The target is a PPOX class F420-dependent oxidoreductase from the Terrabacteria group.

Target sequence: MNTTSTLERLKQQRTVLLTSYRKDGTPVGTPVNVVVRGDHAYFRTYDKAFKTKRLARNPEVELAPSTFRGKVTGPAVHGRVRLLTEDESQPIRRLLARKHPLLQGFAVPLAHKLKHYRTLHYEVTLN

Starting minibinder sequence: QEEEDIKKEDKLDFAFDLLMMYLDENPEVAKNISEETFKAILEYGEQNPDDPAAAVEEGLEAFKASL

Modelled complex:
């Protein structure tokens, strides 16, 4: 399966399990929403999320289609993440808002208001 | 001990992500949930660190059933 077919499959998913790694190599999965633009997948998380610390130390990840409860429903693919700048995040935020309007329009602002989180956006380059 | 603390924090992180995804998947809940109820469900998860995702989902399902 080539990168284009893998990206198309991810584009059709509402939820993907993002696996990142602890310092000792232990895998940790958490559900994220993804959007696809060009040759990359993109997701967001919060500056205070523990996955953000893992990604800063080790940008190697796996993405697998999943239920919103984190149950994997298809094959994983390996990738590498890059943290986006604020300017780079603007179009990705808009794509996420189109795909997930309640999340972007209600849940994320509410979480920010209550927990003072800031949203970080990542680019995933598949291998 | 440090490993055990990290596992609890990862469970809380997962539970928070589950809450957000649940709202995205359940518009009738998202449209009706108050800030106070959202906060209470998060706190319920935090009070159940061995399985905070189950606690969060329990709170969300109870709220949904009340609608």
């Amino acid at each position: 399966m080539n990168t284009t077919s893998t990206l198309e499959r991810l584009k059709q998913q509402r939820t993907v399990l993002l696996t990142s790694y602890r310092k000792d190599g232990t895998p940790v999965g958490t559900p994220v929403n993804v959007v696809v633009r060009g040759d990359h997948a993109y997701f967001r998380t919060y500056d205070k999320a523990f996955k953000t610390k893992r990604l800063a130390r080790n940008p190697e990840v796996e993405l697998a289609p999943s239920t919103f409860r984190g149950k994997v429903t298809g094959p994983a693919v390996h990738g590498r993440v890059r943290l986006l700048t604020e300017d780079e995040s603007q179009p990705i935020r808009r794509l996420l808002a189109r795909k997930h309007p309640l999340l972007q329009g209600f849940a994320v602002p509410l979480a920010h208001k209550l927990k003072h989180y800031r949203t970080l956006h990542y680019e995933v380059t598949l291998n | 001990q440090e490993e055990e603390d990290i596992k609890k924090e990862d469970k809380l992180d997962f539970a928070f992500d589950l809450l957000m995804m649940y709202l995205d998947e359940n518009p009738e809940v998202a449209k009706n949930i108050s800030e106070e109820t959202f906060k209470a469900i998060l706190e319920y998860g935090e009070q159940n660190p061995d399985d905070p995702a189950a606690a969060v989902e329990e709170g969300l399902e109870a709220f949904k059933a009340s609608l």

All structures and outcomes here are computed predictions, and none has been measured.

Trial 1 makes the swap K31->I in the starting binder, which serves as the initial reference. Predicted affinity falls. Neither side chain at this helix 2 position holds a steady contact with the target, and although binder F14 gains packing against target R69, the contacts do not explain the loss.

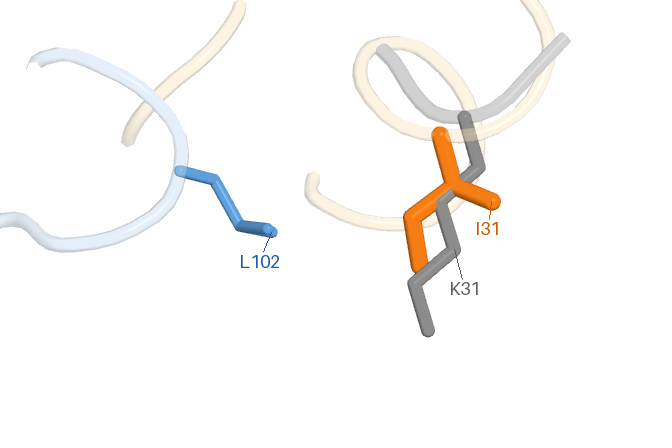
Binder swap K31->I near target L102, with the old side chain in gray, the new one in orange and the target in blue. Here and below, any dashes link polar atoms that lie close in one sampled model; a bond that most other predictions lack is treated as absent in the text.

Trial 2 combines M20->E and D24->T in helix 1, and is predicted to weaken binding. Binder M20 lies against a hydrophobic patch formed by target L103, A107, V108 and A111; glutamate gives this up for a salt bridge to target R44. Binder D24 forms a salt bridge with target R14, hydrogen bonds to H100 and packs against H100 and L103, whereas threonine keeps only the H100 packing. Either loss could be responsible, and neither swap is kept.

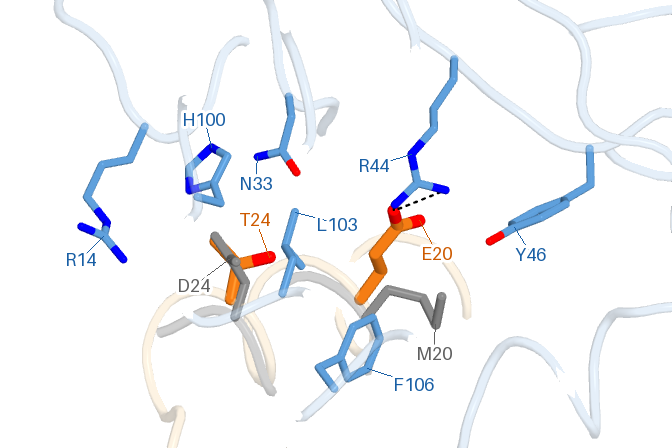
M20->E and D24->T, with target R14, R44, H100 and L103.

Trial 3 introduces D13->W in helix 1, and predicted affinity falls sharply. The aspartate rests against target A49 and F50 and pairs with the positive charge of K51. The variant cannot be placed reliably on the target, so its contacts are unknown, but a bulky, uncharged ring plausibly suits this polar site poorly.

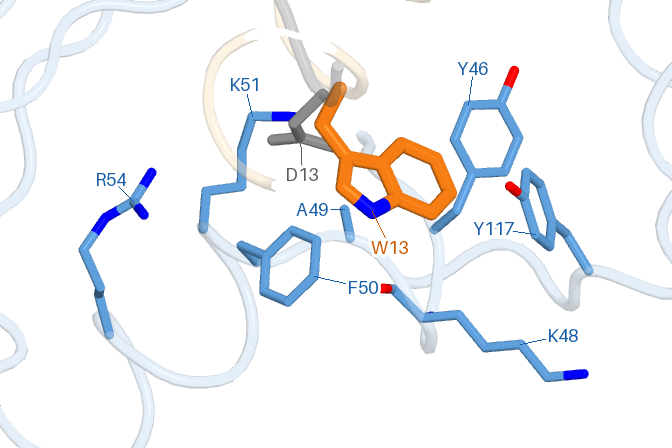
D13->W laid onto the reference pose, beside target A49, F50 and K51.

In trial 4, the swap is D24->I alone. Predicted affinity falls, and the binding pose becomes uncertain. An isoleucine side chain cannot reproduce the aspartate's polar contacts with target R14 and H100, which suggests that hydrophobic packing is not enough here, even with target L103 close by.

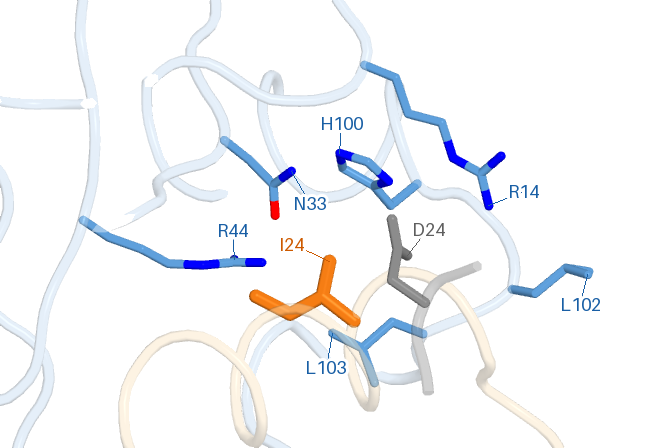
D24->I among target R14, N33, H100 and L103.

Trial 5 pairs D17->V with D24->S, both in helix 1, and is predicted to weaken binding greatly. In the reference, binder D17 touches target P31 and forms a salt bridge with K51. Valine removes that charge, while serine may be too short to reach the partners of binder D24. No dependable pose emerges, and the cost cannot be divided between the swaps.

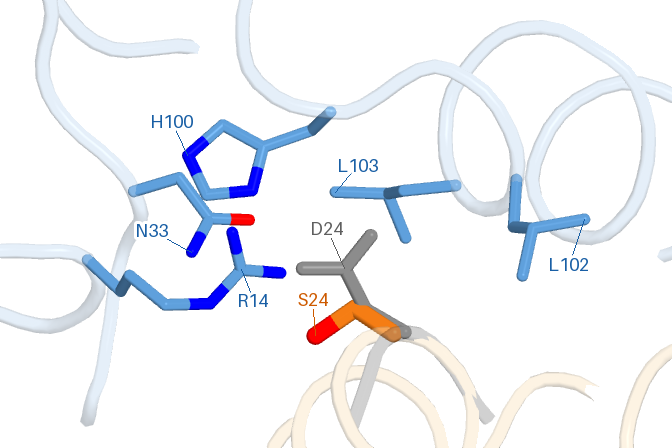
D24->S laid onto the reference pose, with target R14, N33, H100 and L103.

Trial 6 changes neighboring residues early in helix 1, E9->V and D10->F. Predicted affinity falls steeply. Binder E9 lies against target F50, and binder D10 touches target V28 while forming salt bridges with R22 and R54. The variant's placement is unresolved. Losing an acid beside these arginines is a likely cause, though the valine may contribute.

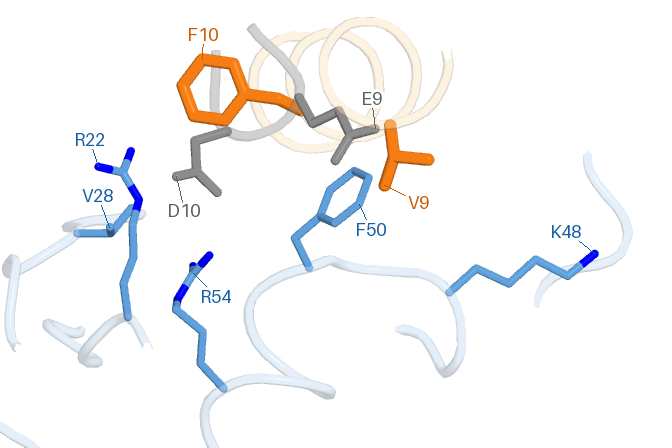
E9->V and D10->F laid onto the reference pose, near target R22, V28, F50 and R54.

Trial 7, F16->H in helix 1, is predicted to weaken binding. The phenylalanine sits among target Y46, A111 and Y117. Histidine is also aromatic, but it is smaller and more polar, so it probably fills this space less well. The variant gives no trustworthy pose against which to check that reading.

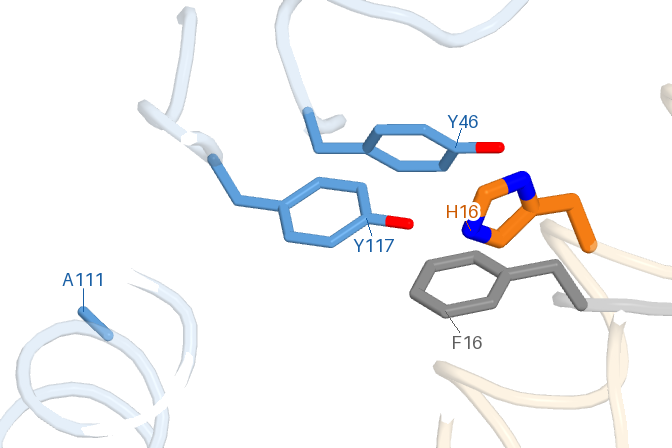
F16->H beside target Y46, A111 and Y117.

With D10->N in trial 8, predicted affinity falls. Asparagine is nearly the same size as aspartate and can still hydrogen bond, but it cannot form salt bridges with target R22 and R54. Although the new contacts are uncertain, so conservative a swap suggests that the charge itself matters.

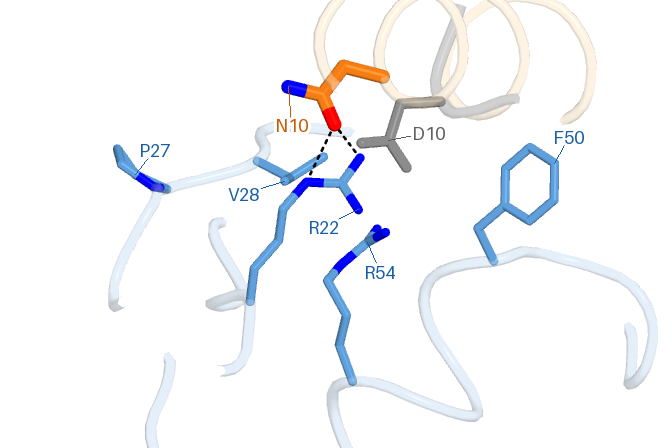
D10->N with target R22, V28 and R54.

Trial 9 reverses a charge in helix 1 with K7->E. Predicted affinity rises, and this variant becomes the reference. Both side chains only graze target R22, so the benefit may come from longer-range electrostatics, with an acid replacing a base near an arginine. Elsewhere, binder L23 and F38 gain packing against target A107 and A111 respectively, and the backbone of binder D24 gains a hydrogen bond to target R14.

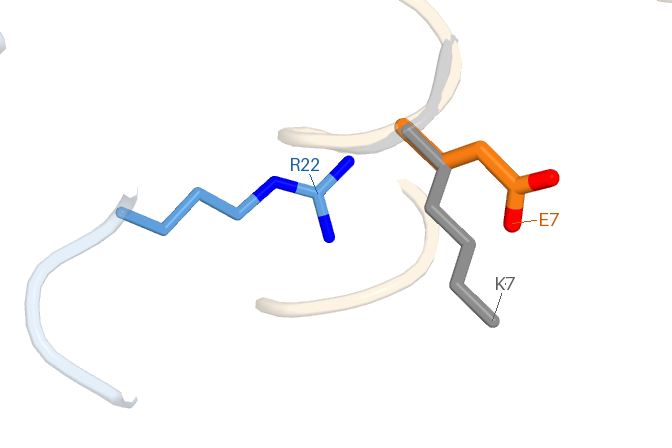
K7->E near target R22.

Trial 10 makes F14->L in helix 1 and E35->Y in helix 3. Together they are predicted to weaken binding markedly. Binder F14 covers target T30, P31 and R69, of which leucine reaches only P31. Tyrosine at binder position 35 preserves the packing against target L110, K113 and L114 but loses the salt bridge to K113. The lost ring surface and the lost charge pair may both count.

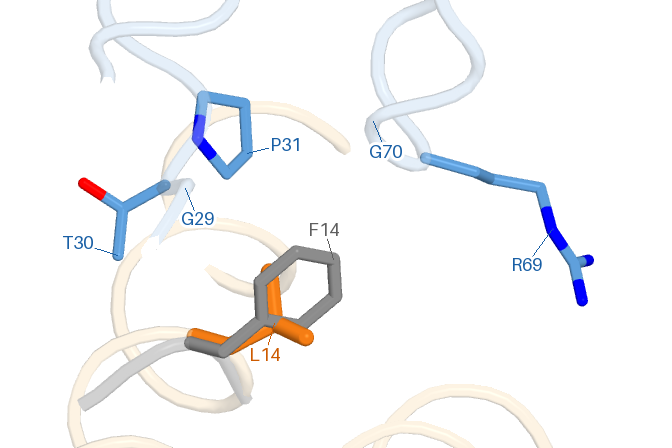
F14->L with target T30, P31 and R69.

Trial 11 combines F14->Y with K31->I, and predicted affinity rises. Both swaps enter the reference. Binder Y14 lies across target G29, T30 and P31 and hydrogen bonds to the backbone of R69, as its added hydroxyl allows. Binder I31 now meets target F106, a contact it lacked in trial 1, and binder D24 gains a hydrogen bond to the backbone of target L103. The earlier result for isoleucine makes tyrosine a tempting explanation, but tyrosine is not tested alone and the isoleucine behaves differently here.

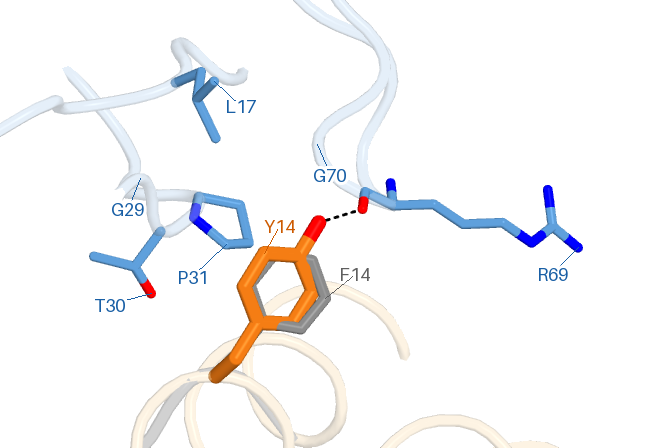
F14->Y with target G29, T30, P31 and R69.

Trial 12 tests D10->Y, which is predicted to weaken binding severely. Tyrosine retains the contact with target V28 but forfeits the salt bridges to R22 and R54. As with asparagine and phenylalanine at this position, the result fits a need for negative charge that a neutral side chain cannot meet.

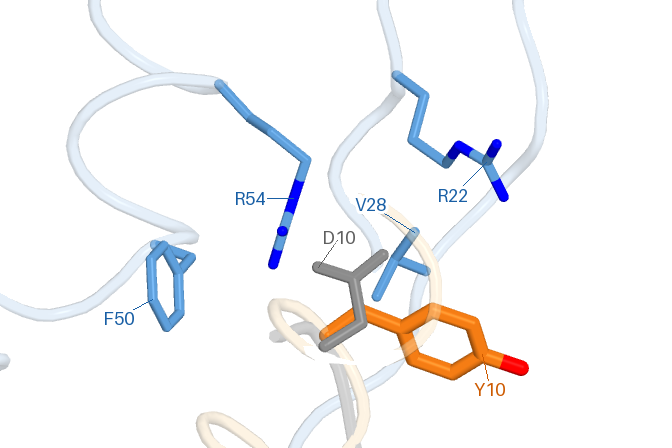
D10->Y among target R22, V28, F50 and R54.

In trial 13, Y14->S accompanies E57->Y in helix 4. Predicted affinity falls by a wide margin. Serine gives up the ring's packing and the hydrogen bond, and merely brushes target T30. Binder Y57 still lies against target R69, but without the glutamate's salt bridge. The disturbance seems to spread along helix 1, since binder D13 loses contacts with target F50 and K51, and binder D17 loses a hydrogen bond to target T30.

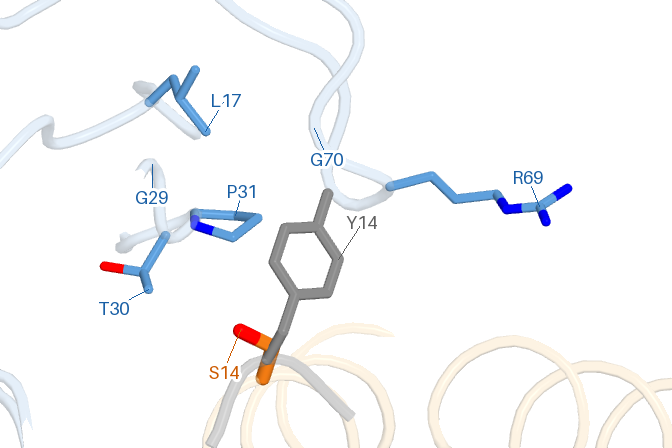
Y14->S with target G29, T30, P31 and R69.

Trial 14 makes I6->T in the loop before helix 1. It is predicted to strengthen binding and is carried forward. Isoleucine packs against target R22, while threonine hardly reaches it. Binder E4 now packs against target R22 and K23 and hydrogen bonds to the K23 backbone, so the smaller, polar residue may let the loop settle more favorably. The gain comes even though binder D13 loses its packing against target A49 and its salt bridge to K51.

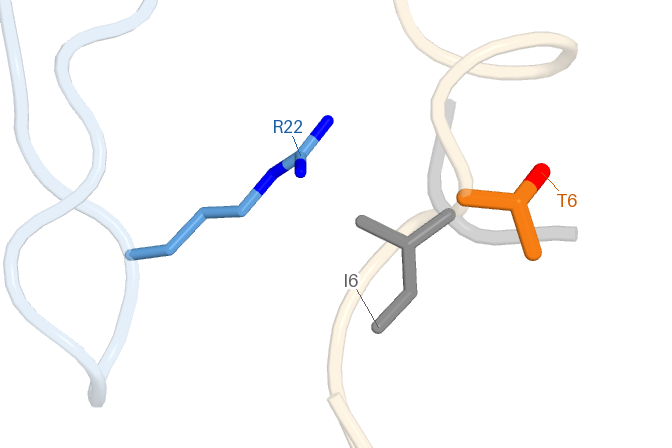
I6->T beside target R22.

Trial 15 joins D13->E and D24->N. Predicted affinity rises, and the reference takes on both. Binder D13 hydrogen bonds to target Y46 and the F50 backbone and packs against F50. Glutamate, one methylene longer, gives up Y46 but packs against target T30, F50 and K51, hydrogen bonds to the F50 and K51 backbones, and forms salt bridges with K51 and R54. Binder N24 loses the salt bridge to target R14 yet keeps the hydrogen bonds to N33, H100 and the L103 backbone. Charge therefore seems dispensable at position 24, although the gain cannot be assigned to either swap alone.

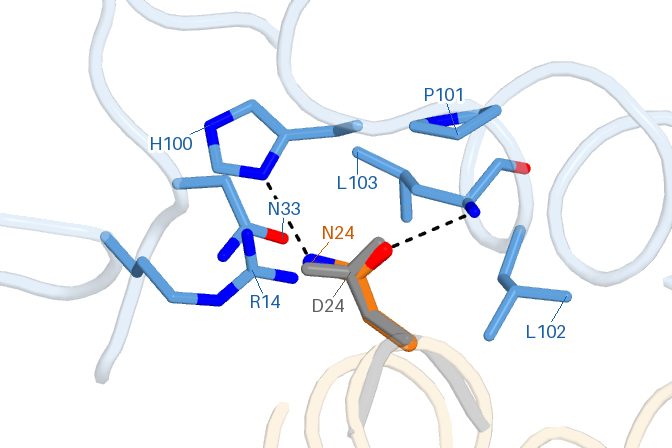
D24->N among target R14, N33, H100 and L103.

With E13->M in trial 16, predicted affinity falls sharply. Methionine offers similar reach but has no carboxylate to engage the target backbone or the charges of target K51 and R54. The variant has no well-defined pose, but the result suggests that length alone does not satisfy this site.

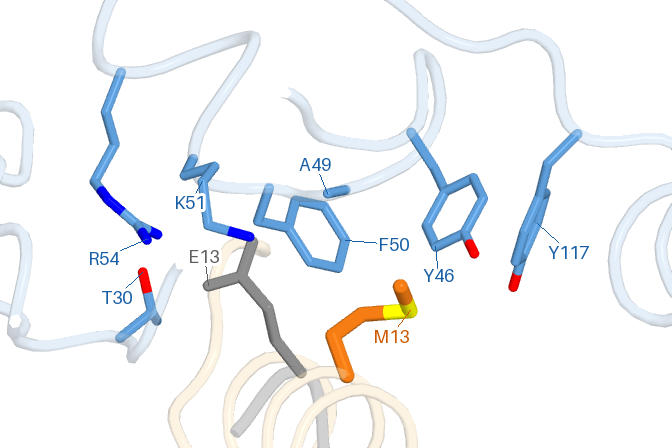
E13->M with target T30, F50, K51 and R54.

Trial 17 pairs E13->K with E35->N and is predicted to weaken binding greatly. In the reference geometry, lysine would bring a positive charge up to target K51 and R54, and asparagine would remove the salt bridge to target K113. Repulsion and lost attraction are reasonable inferences, though the variant's actual placement remains unclear.

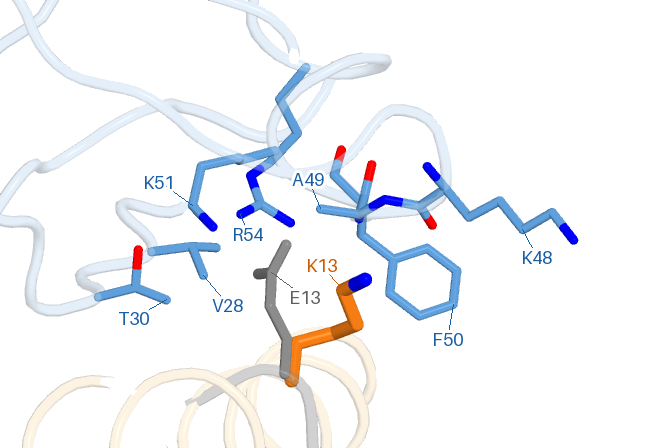
E13->K laid onto the reference pose, near target F50, K51 and R54.

Trial 18 places aromatic rings toward either end of helix 1, with E9->F and E25->Y. Predicted affinity falls steeply. Binder F9 contacts target F50, as the glutamate does. Binder Y25 exchanges a salt bridge with target R14 and packing against F68 for a hydrogen bond to the R14 backbone and packing against H100. Binder Y14 gains contacts along target F68 to G70, but binder E4 lets go of target K23 and binder D5 loses a salt bridge to target R22. The new contacts apparently do not repay the loss of acids facing a basic surface.

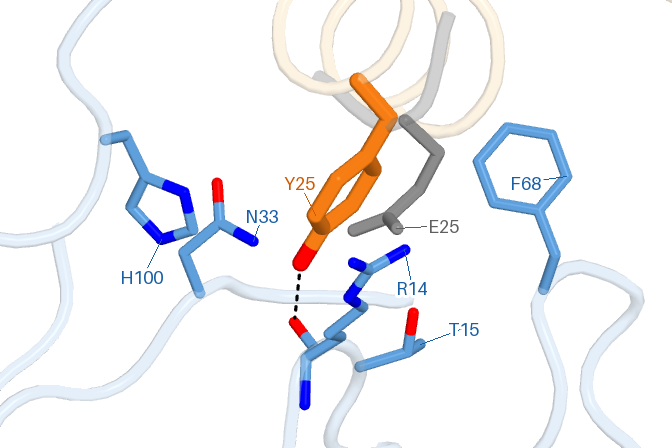
E25->Y with target R14, F68 and H100.

Trial 19 combines E13->R and Y14->Q, which are predicted to weaken binding severely. Arginine reverses the charge facing target K51 and R54, and glutamine removes the ring that covers target G29, T30 and P31. Either could be damaging, and there is no reliable pose to show what the new side chains do.

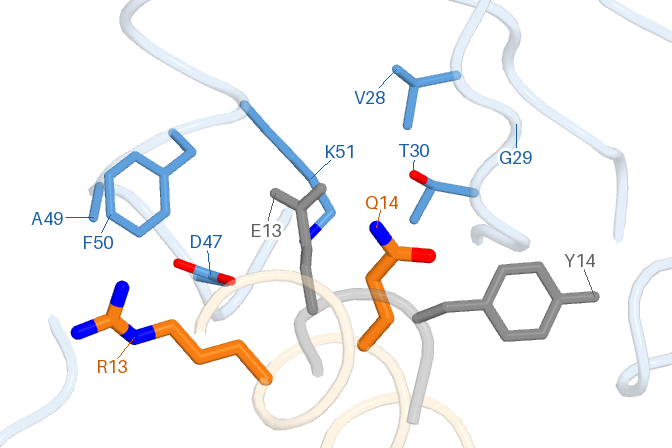
E13->R and Y14->Q with target G29, T30, F50 and K51.

The best design overall is the reference from trial 15, which carries I6->T, K7->E, D13->E, F14->Y, D24->N and K31->I. Its predicted affinity is far above that of the starting binder, and its interface is modelled with confidence.

Final minibinder sequence: QEEEDTEKEDKLEYAFDLLMMYLNENPEVAINISEETFKAILEYGEQNPDDPAAAVEEGLEAFKASL

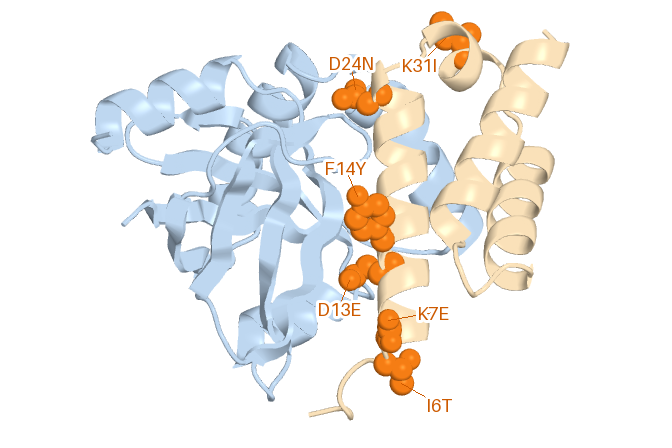
The whole final complex, with the target in pale blue, the binder in pale orange and the side chains that differ from the start as orange spheres.

Against this target, the predictions favor a binder whose first helix presents acids to the basic patches and nonpolar groups to the surfaces between them. The clearest preferences are aspartate at binder position 10, facing target R22 and R54, and an acid at position 13, where glutamate reaches target K51, R54 and the nearby backbone. Binder D17, E25, E35 and E57 add salt bridges to target K51, R14, K113 and R69 respectively, though each is changed only alongside another residue. Near target R22, glutamate is favored over lysine at binder position 7, and threonine over isoleucine at position 6.

For packing, the predictions favor an aromatic ring at binder position 14, where tyrosine can also hydrogen bond to the target backbone, and phenylalanine over histidine at position 16. The best design keeps binder M20 on the hydrophobic patch around target L103 and A107. Binder position 24 appears to need a hydrogen-bonding side chain such as asparagine or aspartate, while isoleucine at position 31 has support only in combination with Y14. The changes to avoid, on these predictions, are neutral residues at binder position 10, hydrophobic or basic ones at 13, loss of the ring at 14, a charge at 20 and a purely hydrophobic side chain at 24.